# Designing a minibinder for a PD-(D/E)XK nuclease domain

The target is a PD-(D/E)XK nuclease domain-containing protein from Gammaproteobacteria bacterium AqS3.

Target sequence: MNGEGNGNGGPGGDTSSGGKFENKVIRKAIRILRKNGYRFNKTGVKNVHTVMLGEKHVATICRERAFPKYLKCKKIDCRKLLGKEYWPDAVVIHEEQRMLYIIEAKSQTQGGSVDEKLQTCDFKKRQFKVLAKHLQMRNAEYIYVLEEAWFRNKTFYDEVFKYIKWVGCDYHFDEIPLAQMGLYDTQPDS

Starting minibinder sequence: MAKVTLSDGSEVDATVLPLPDKRAILSVEVAADSPDVPLLAKGQIVTIETDDPDVPNGRYRITRAFRSALAPGEEDDPDVESFFNLWVKKL

Every structure and every effect on binding described here comes from computation, not from experiment.

## Strand 2 and the loop after strand 5

Introducing L19I into the binder greatly decreases its predicted affinity for the target. Binder Leu19, in strand 2, only grazes target Leu53, and the isoleucine candidate cannot be placed reliably on the target. Moving the side-chain branch closer to the backbone may disturb local packing, but such a marginal contact does not explain the loss. The starting design remains the parent sequence.

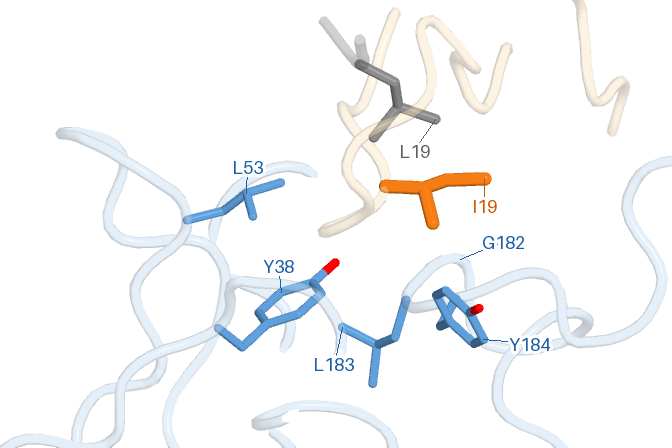
L19I laid onto the parent's pose near target Tyr38, Leu53 and Leu183, with the old side chain gray, the new one orange and target residues blue. Each close-up shows one of several predicted models, with close polar atoms joined by dashes; the text goes by what most predictions agree on, which may be fewer bonds.

Following A69G, the modelled complex shows improved binding. Binder Ala69, in the loop after strand 5, rests against target Gly168 and Cys169, whereas Gly69 forms backbone hydrogen bonds to target Lys125 and Glu141. Losing the methyl group probably lets the loop turn its backbone toward these charged partners. This candidate becomes the parent sequence.

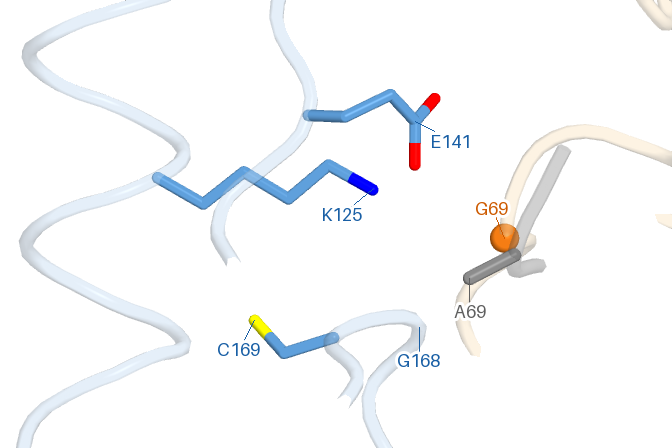
A69G with target Lys125, Glu141, Gly168 and Cys169.

## The strands facing the target

In terms of binding, F66M/L70F/F83L presumably makes the binder far inferior to the parent sequence. In strand 5, Met66 keeps the phenylalanine's contacts with target Ala179 and Gln180. In strand 6, Leu83 retains target Gln97 but loses Met99 and Arg138, while loop residue Phe70 finds no lasting partner. Despite new contacts elsewhere, the hydrogen bonds from binder Gly69 to target Lys125 and from binder Asn85 to target Tyr101 disappear. These losses may matter, but no single mutation can be blamed.

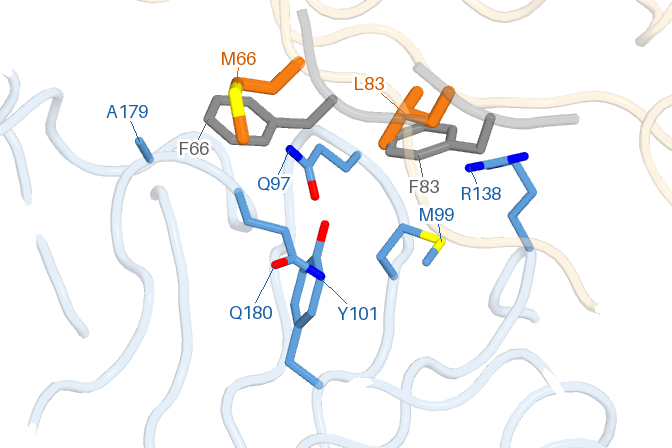
F83L and F66M with target Gln97, Met99, Arg138, Ala179 and Gln180.

When L17D/K42Y/A71G is introduced, the complex is predicted to be much weaker. Binder Leu17, in strand 2, lies against target Leu53, Lys56 and Val58, while loop residues Lys42 and Ala71 sit at the fringe of the interface. The candidate has no dependable binding arrangement. Placing a carboxylate against a largely nonpolar patch is a plausible cause, although the other mutations may contribute.

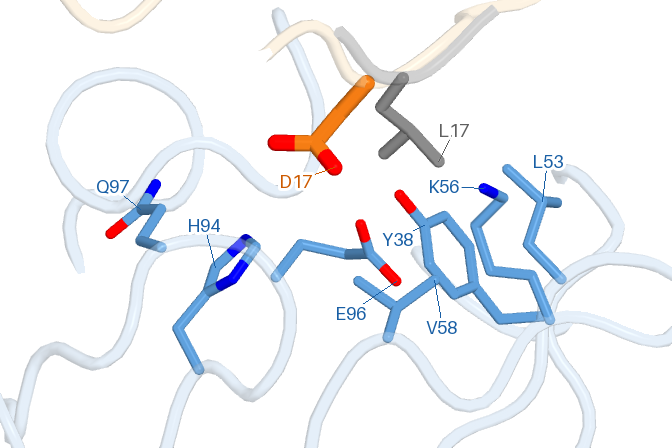
L17D laid onto the parent's pose near target Leu53, Lys56 and Val58.

Introducing I25S/K42S/L70M sharply lowers the computed affinity. In the parent sequence, Ile25 of strand 3 covers target Gly182, while Lys42 and Leu70 only brush the target. This candidate also fails to settle into a credible complex. A small, polar serine may leave Gly182 uncovered or loosen the binder's own packing, but its effect is not isolated.

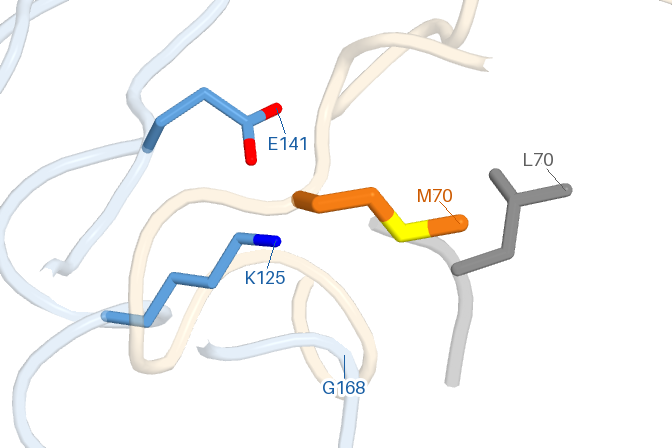
L70M laid onto the parent's pose near target Lys125, Glu141 and Gly168.

Following R64W/F83M, the modelled complex shows impaired binding. Binder Arg64, in strand 5, forms a salt bridge with target Asp185; tryptophan cannot, and instead leans on target Ala179 and Gln180. Binder Met83 keeps only target Met99 from the phenylalanine's patch. Binder Ser27 and Ser68 gain hydrogen bonds, but Gly69 loses its bond to target Glu141, and Trp87 its bond to the target Ala179 backbone. The new contacts apparently do not repay these losses, and the parent sequence stands.

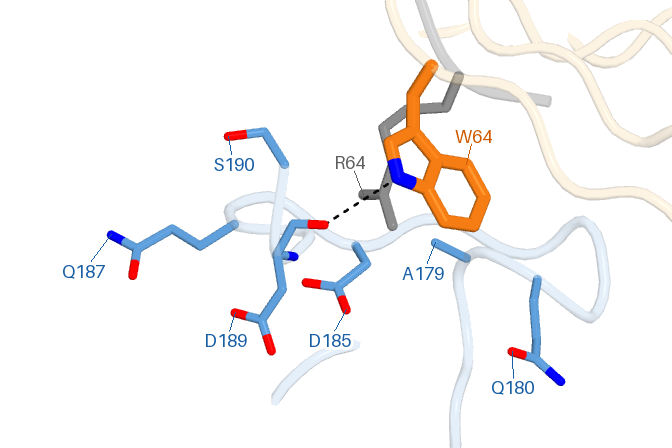
R64W with target Ala179, Gln180 and Asp185.

## Loop positions 68 to 71 and the flanking strands

S68L presumably makes the binder inferior to the parent sequence at binding the target. Binder Ser68 only skims target Glu141, whereas leucine lies against both Glu141 and Tyr101. More contact is therefore no guarantee of a better prediction. The contacts do not explain the decline, and the mutation is set aside.

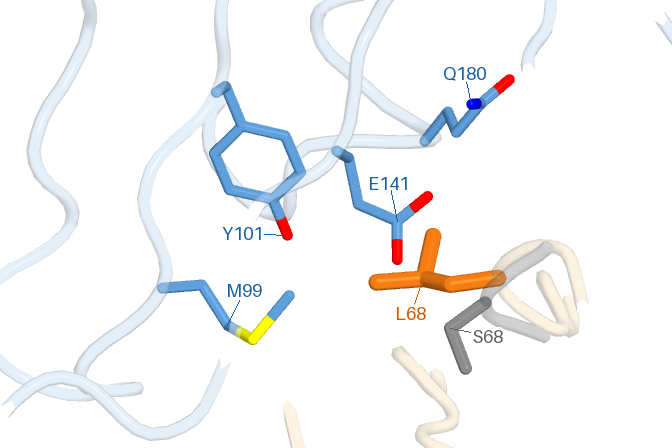
S68L with target Met99, Tyr101, Glu141 and Gln180.

When K42S/G69N/N85W is introduced, the predicted complex is weaker. Binder Ser42 loses the lysine's faint contact with target Ser190. Binder Asn69 preserves the backbone bonds to target Lys125 and Glu141 and adds a side-chain bond to Glu141, so glycine is not unique in allowing this arrangement. In strand 6, Asn85 hydrogen bonds to target Gln97, Tyr101 and the Gln180 backbone, whereas Trp85 merely rests on Gln97 and Met99. Losing this polar network is a likely cost, though a salt bridge from binder Glu74 to target Lys129 also disappears.

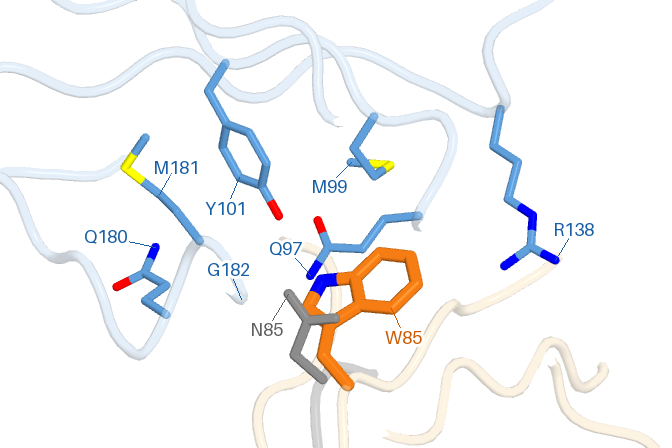
N85W with target Gln97, Met99, Tyr101 and Gln180.

Introducing A71Y/F83Y greatly reduces the predicted affinity. Binder Ala71 lightly touches target residues 166 to 168, while the longer tyrosine reaches Asp122 and the Arg126 backbone with hydrogen bonds. Binder Tyr83 trades target Gln97 for Asn139 and bonds to the Arg138 backbone. The salt bridge from binder Glu74 is again lost. The added bulk may strain the fit, but these contacts do not account for so large a decline.

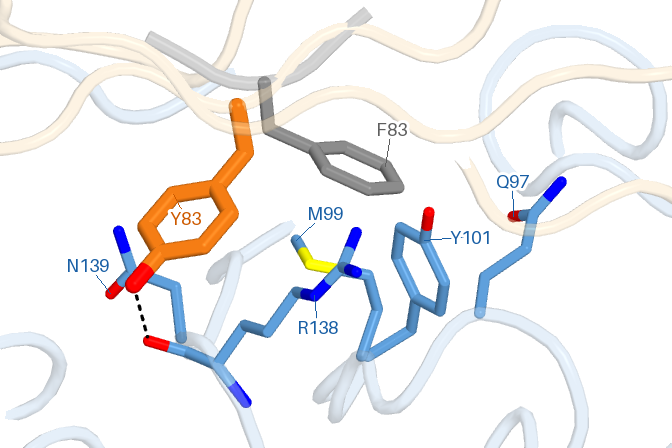
F83Y with target Gln97, Met99, Arg138 and Asn139.

Following E29M/F66M/L70H, the modelled complex shows severely impaired binding. Binder Glu29, in strand 3, forms a salt bridge with target Arg138, which methionine can touch but cannot neutralize. Binder Met66 keeps target Gln180 but loses Ala179, and His70 only grazes target Gly168. Binder Trp87 also loses its bond to the Ala179 backbone, and Glu74 its salt bridge. The combined loss of charge pairing and packing probably contributes, and the parent sequence still carries only A69G.

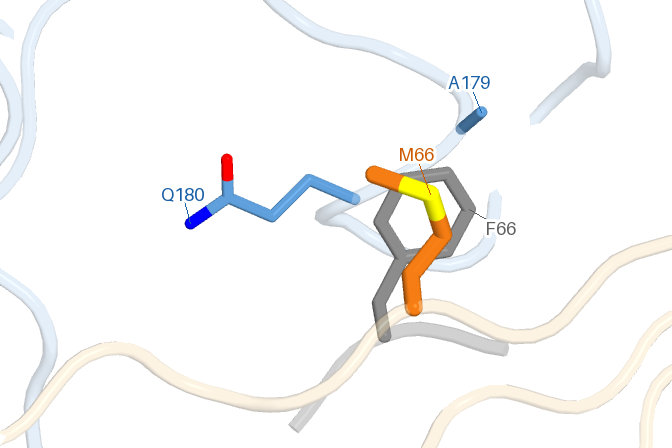
F66M with target Ala179 and Gln180.

## Strand 2 and loop positions 70 and 72

T15R/V16L/P72E presumably makes the binder superior to the parent sequence in binding. In strand 2, Thr15 hardly reaches the target, whereas Arg15 extends along target Gln97 and Arg98, despite the nearby positive charges of Arg98 and Arg138. Binder Leu16 gains only glancing contact with target Lys56 and Glu96. Binder Glu72 keeps proline's contact with target Trp166 and adds a hydrogen bond between their backbones, plausibly because it has the amide hydrogen that proline lacks. The Glu74 salt bridge disappears here too, so it seems dispensable. The mutations share the credit, and all enter the parent sequence.

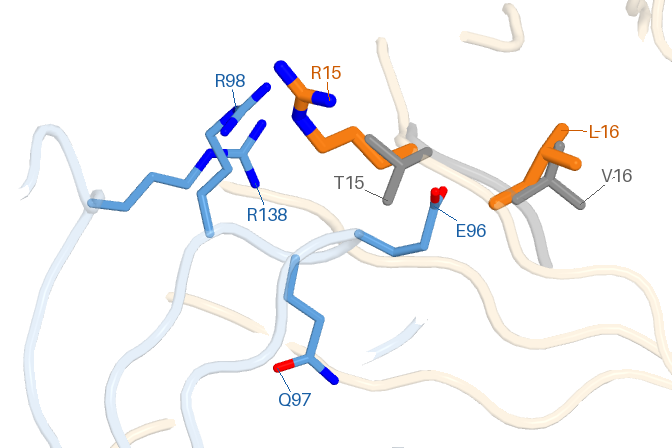
T15R and V16L with target Glu96, Gln97, Arg98 and Arg138.

When R15F/L70S is introduced, the complex is expected to be far weaker. Phenylalanine removes the charge repulsion at binder position 15, and serine replaces a leucine that only brushes target Lys165 and Gly168, yet no reliable complex emerges. A rigid ring may suit the polar surface around target Gln97 and Arg98 poorly, or the loop may need Leu70; this candidate cannot separate the two.

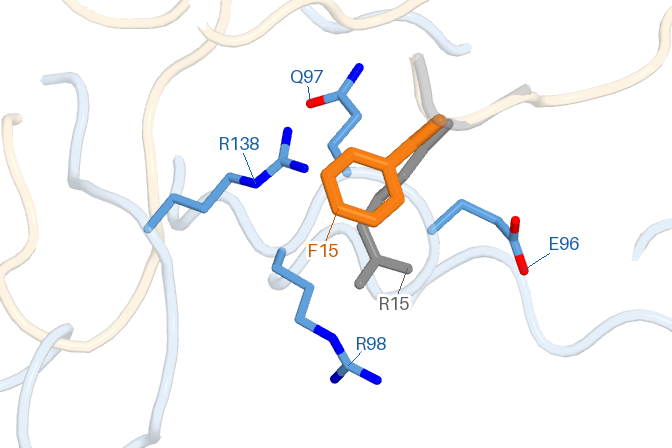
R15F laid onto the parent's pose near target Glu96, Gln97, Arg98 and Arg138.

## Strand 6 and the loop leading into it

Introducing S68L/W87H increases the predicted affinity. Binder Leu68 again lies against target Tyr101 and Glu141. In strand 6, His87 keeps tryptophan's hydrogen bond to the target Ala179 backbone and its contacts with Ala179 and Asp185, but releases Gly182, Leu183 and Tyr184. The smaller ring may let its neighbors settle closer: binder Ile25 now reaches target Leu183, Asn85 meets Gly182, and Ser27 bonds to Arg138. S68L alone was unfavorable, which points toward W87H, but that test used an earlier parent sequence and the mutations may cooperate. Both are carried forward.

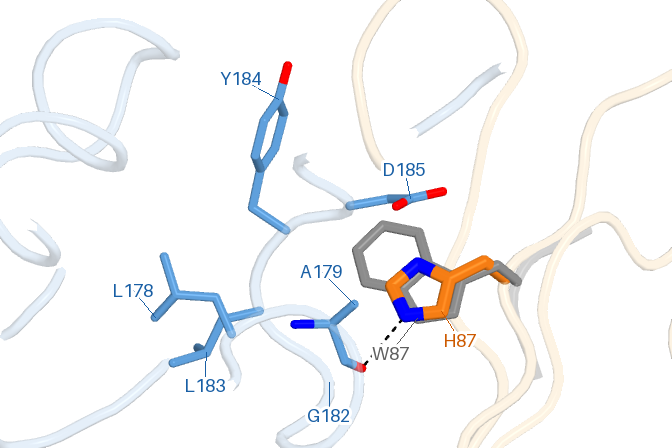
W87H with target Ala179, Gly182, Leu183, Tyr184 and Asp185.

Following E72D, the modelled complex shows essentially unchanged binding. Binder Asp72 retains both the backbone hydrogen bond and the packing with target Trp166. This fits an interaction that depends more on the main chain than on side-chain length. The parent sequence keeps Glu72.

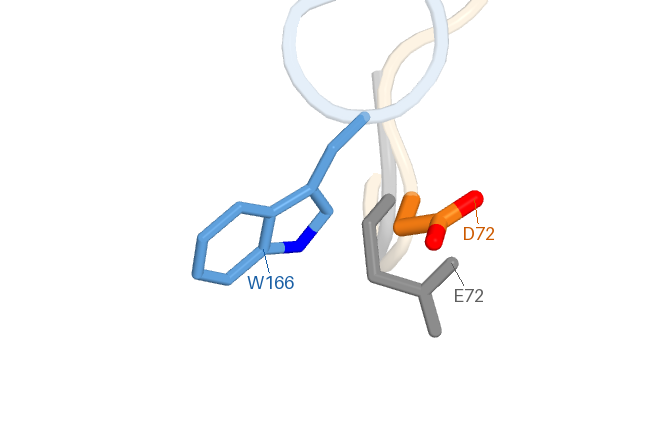
E72D with target Trp166.

In terms of binding, L70G presumably makes the binder inferior to the parent sequence. Leucine and glycine alike only skim target Lys165 and Gly168, but the distant salt bridge from binder Asp52 to target Lys56 is lost. Every candidate that replaces Leu70 fares worse, and this one isolates the position. Leucine may help shape the loop, since its direct contacts explain little.

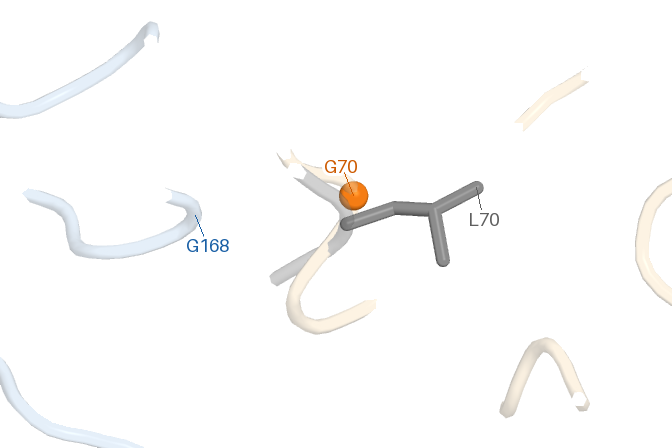
L70G with target Gly168.

When F83I is introduced, the predicted complex is about as tight as before. Binder Ile83 keeps target Met99 and Arg138 but loses Asn139, with small contact gains and losses elsewhere. An aromatic ring thus seems unnecessary here, and the earlier declines involving position 83 may owe much to the accompanying mutations. The parent sequence retains Phe83.

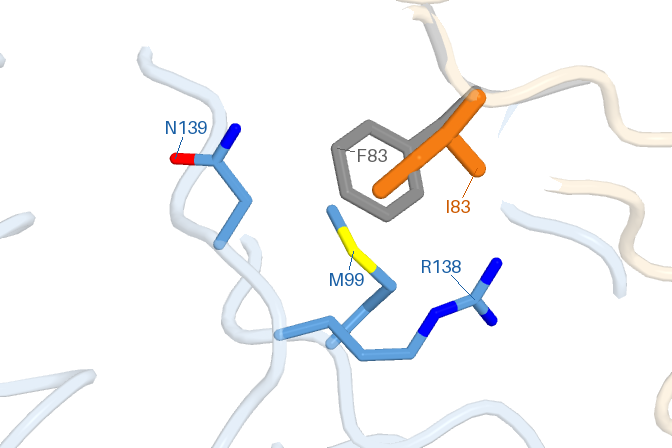
F83I with target Met99, Arg138 and Asn139.

## The whole interface

The best design carries T15R/V16L/S68L/A69G/P72E/W87H. Its interface is modelled with confidence, and its predicted binding is far better than that of the starting design.

Final sequence: MAKVTLSDGSEVDARLLPLPDKRAILSVEVAADSPDVPLLAKGQIVTIETDDPDVPNGRYRITRAFRLGLAEGEEDDPDVESFFNLHVKKL

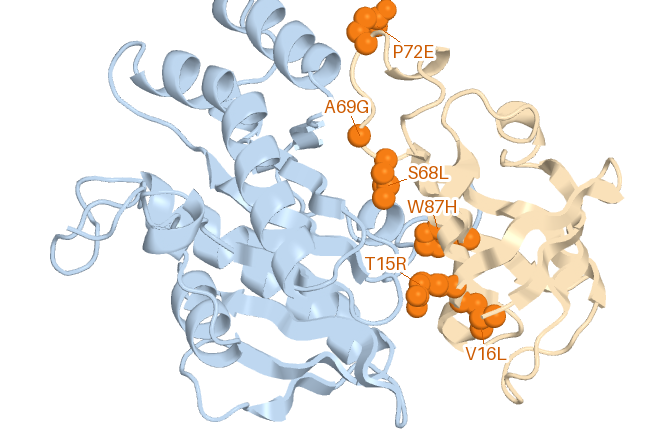
The final complex, with the target pale blue, the binder pale orange and side chains that differ from the start shown as orange spheres.

The predictions favor a binder loop that offers its backbone to the target. Glycine at position 69 bonds to target Lys125 and Glu141, and glutamate or aspartate at 72 bonds to the Trp166 backbone. Leu70 is best kept despite its slight contact, while leucine at 68 appears to depend on its context.

On the strands, the favored design uses polar side chains where the target offers specific partners: Asn85 for target Gln97, Tyr101 and Gln180, and the compact His87 for the Ala179 backbone. Binder Glu29, Asp52 and Arg64 pair with target Arg138, Lys56 and Asp185, respectively, and the long Arg15 lies along target Gln97 and Arg98. Hydrophobic side chains supply the rest: Leu17 against target Val58, Ile25 against Gly182 and Leu183, Phe66 against Ala179 and Gln180, and phenylalanine or isoleucine at 83 against Met99 and Arg138.

The predictions argue against isoleucine at binder position 19 and glycine at 70. Less certainly, because these changes came only in combinations, they disfavor breaking the salt bridges at 29 and 64, making 17 or 25 polar, and placing large aromatic residues at 15, 71 or 85.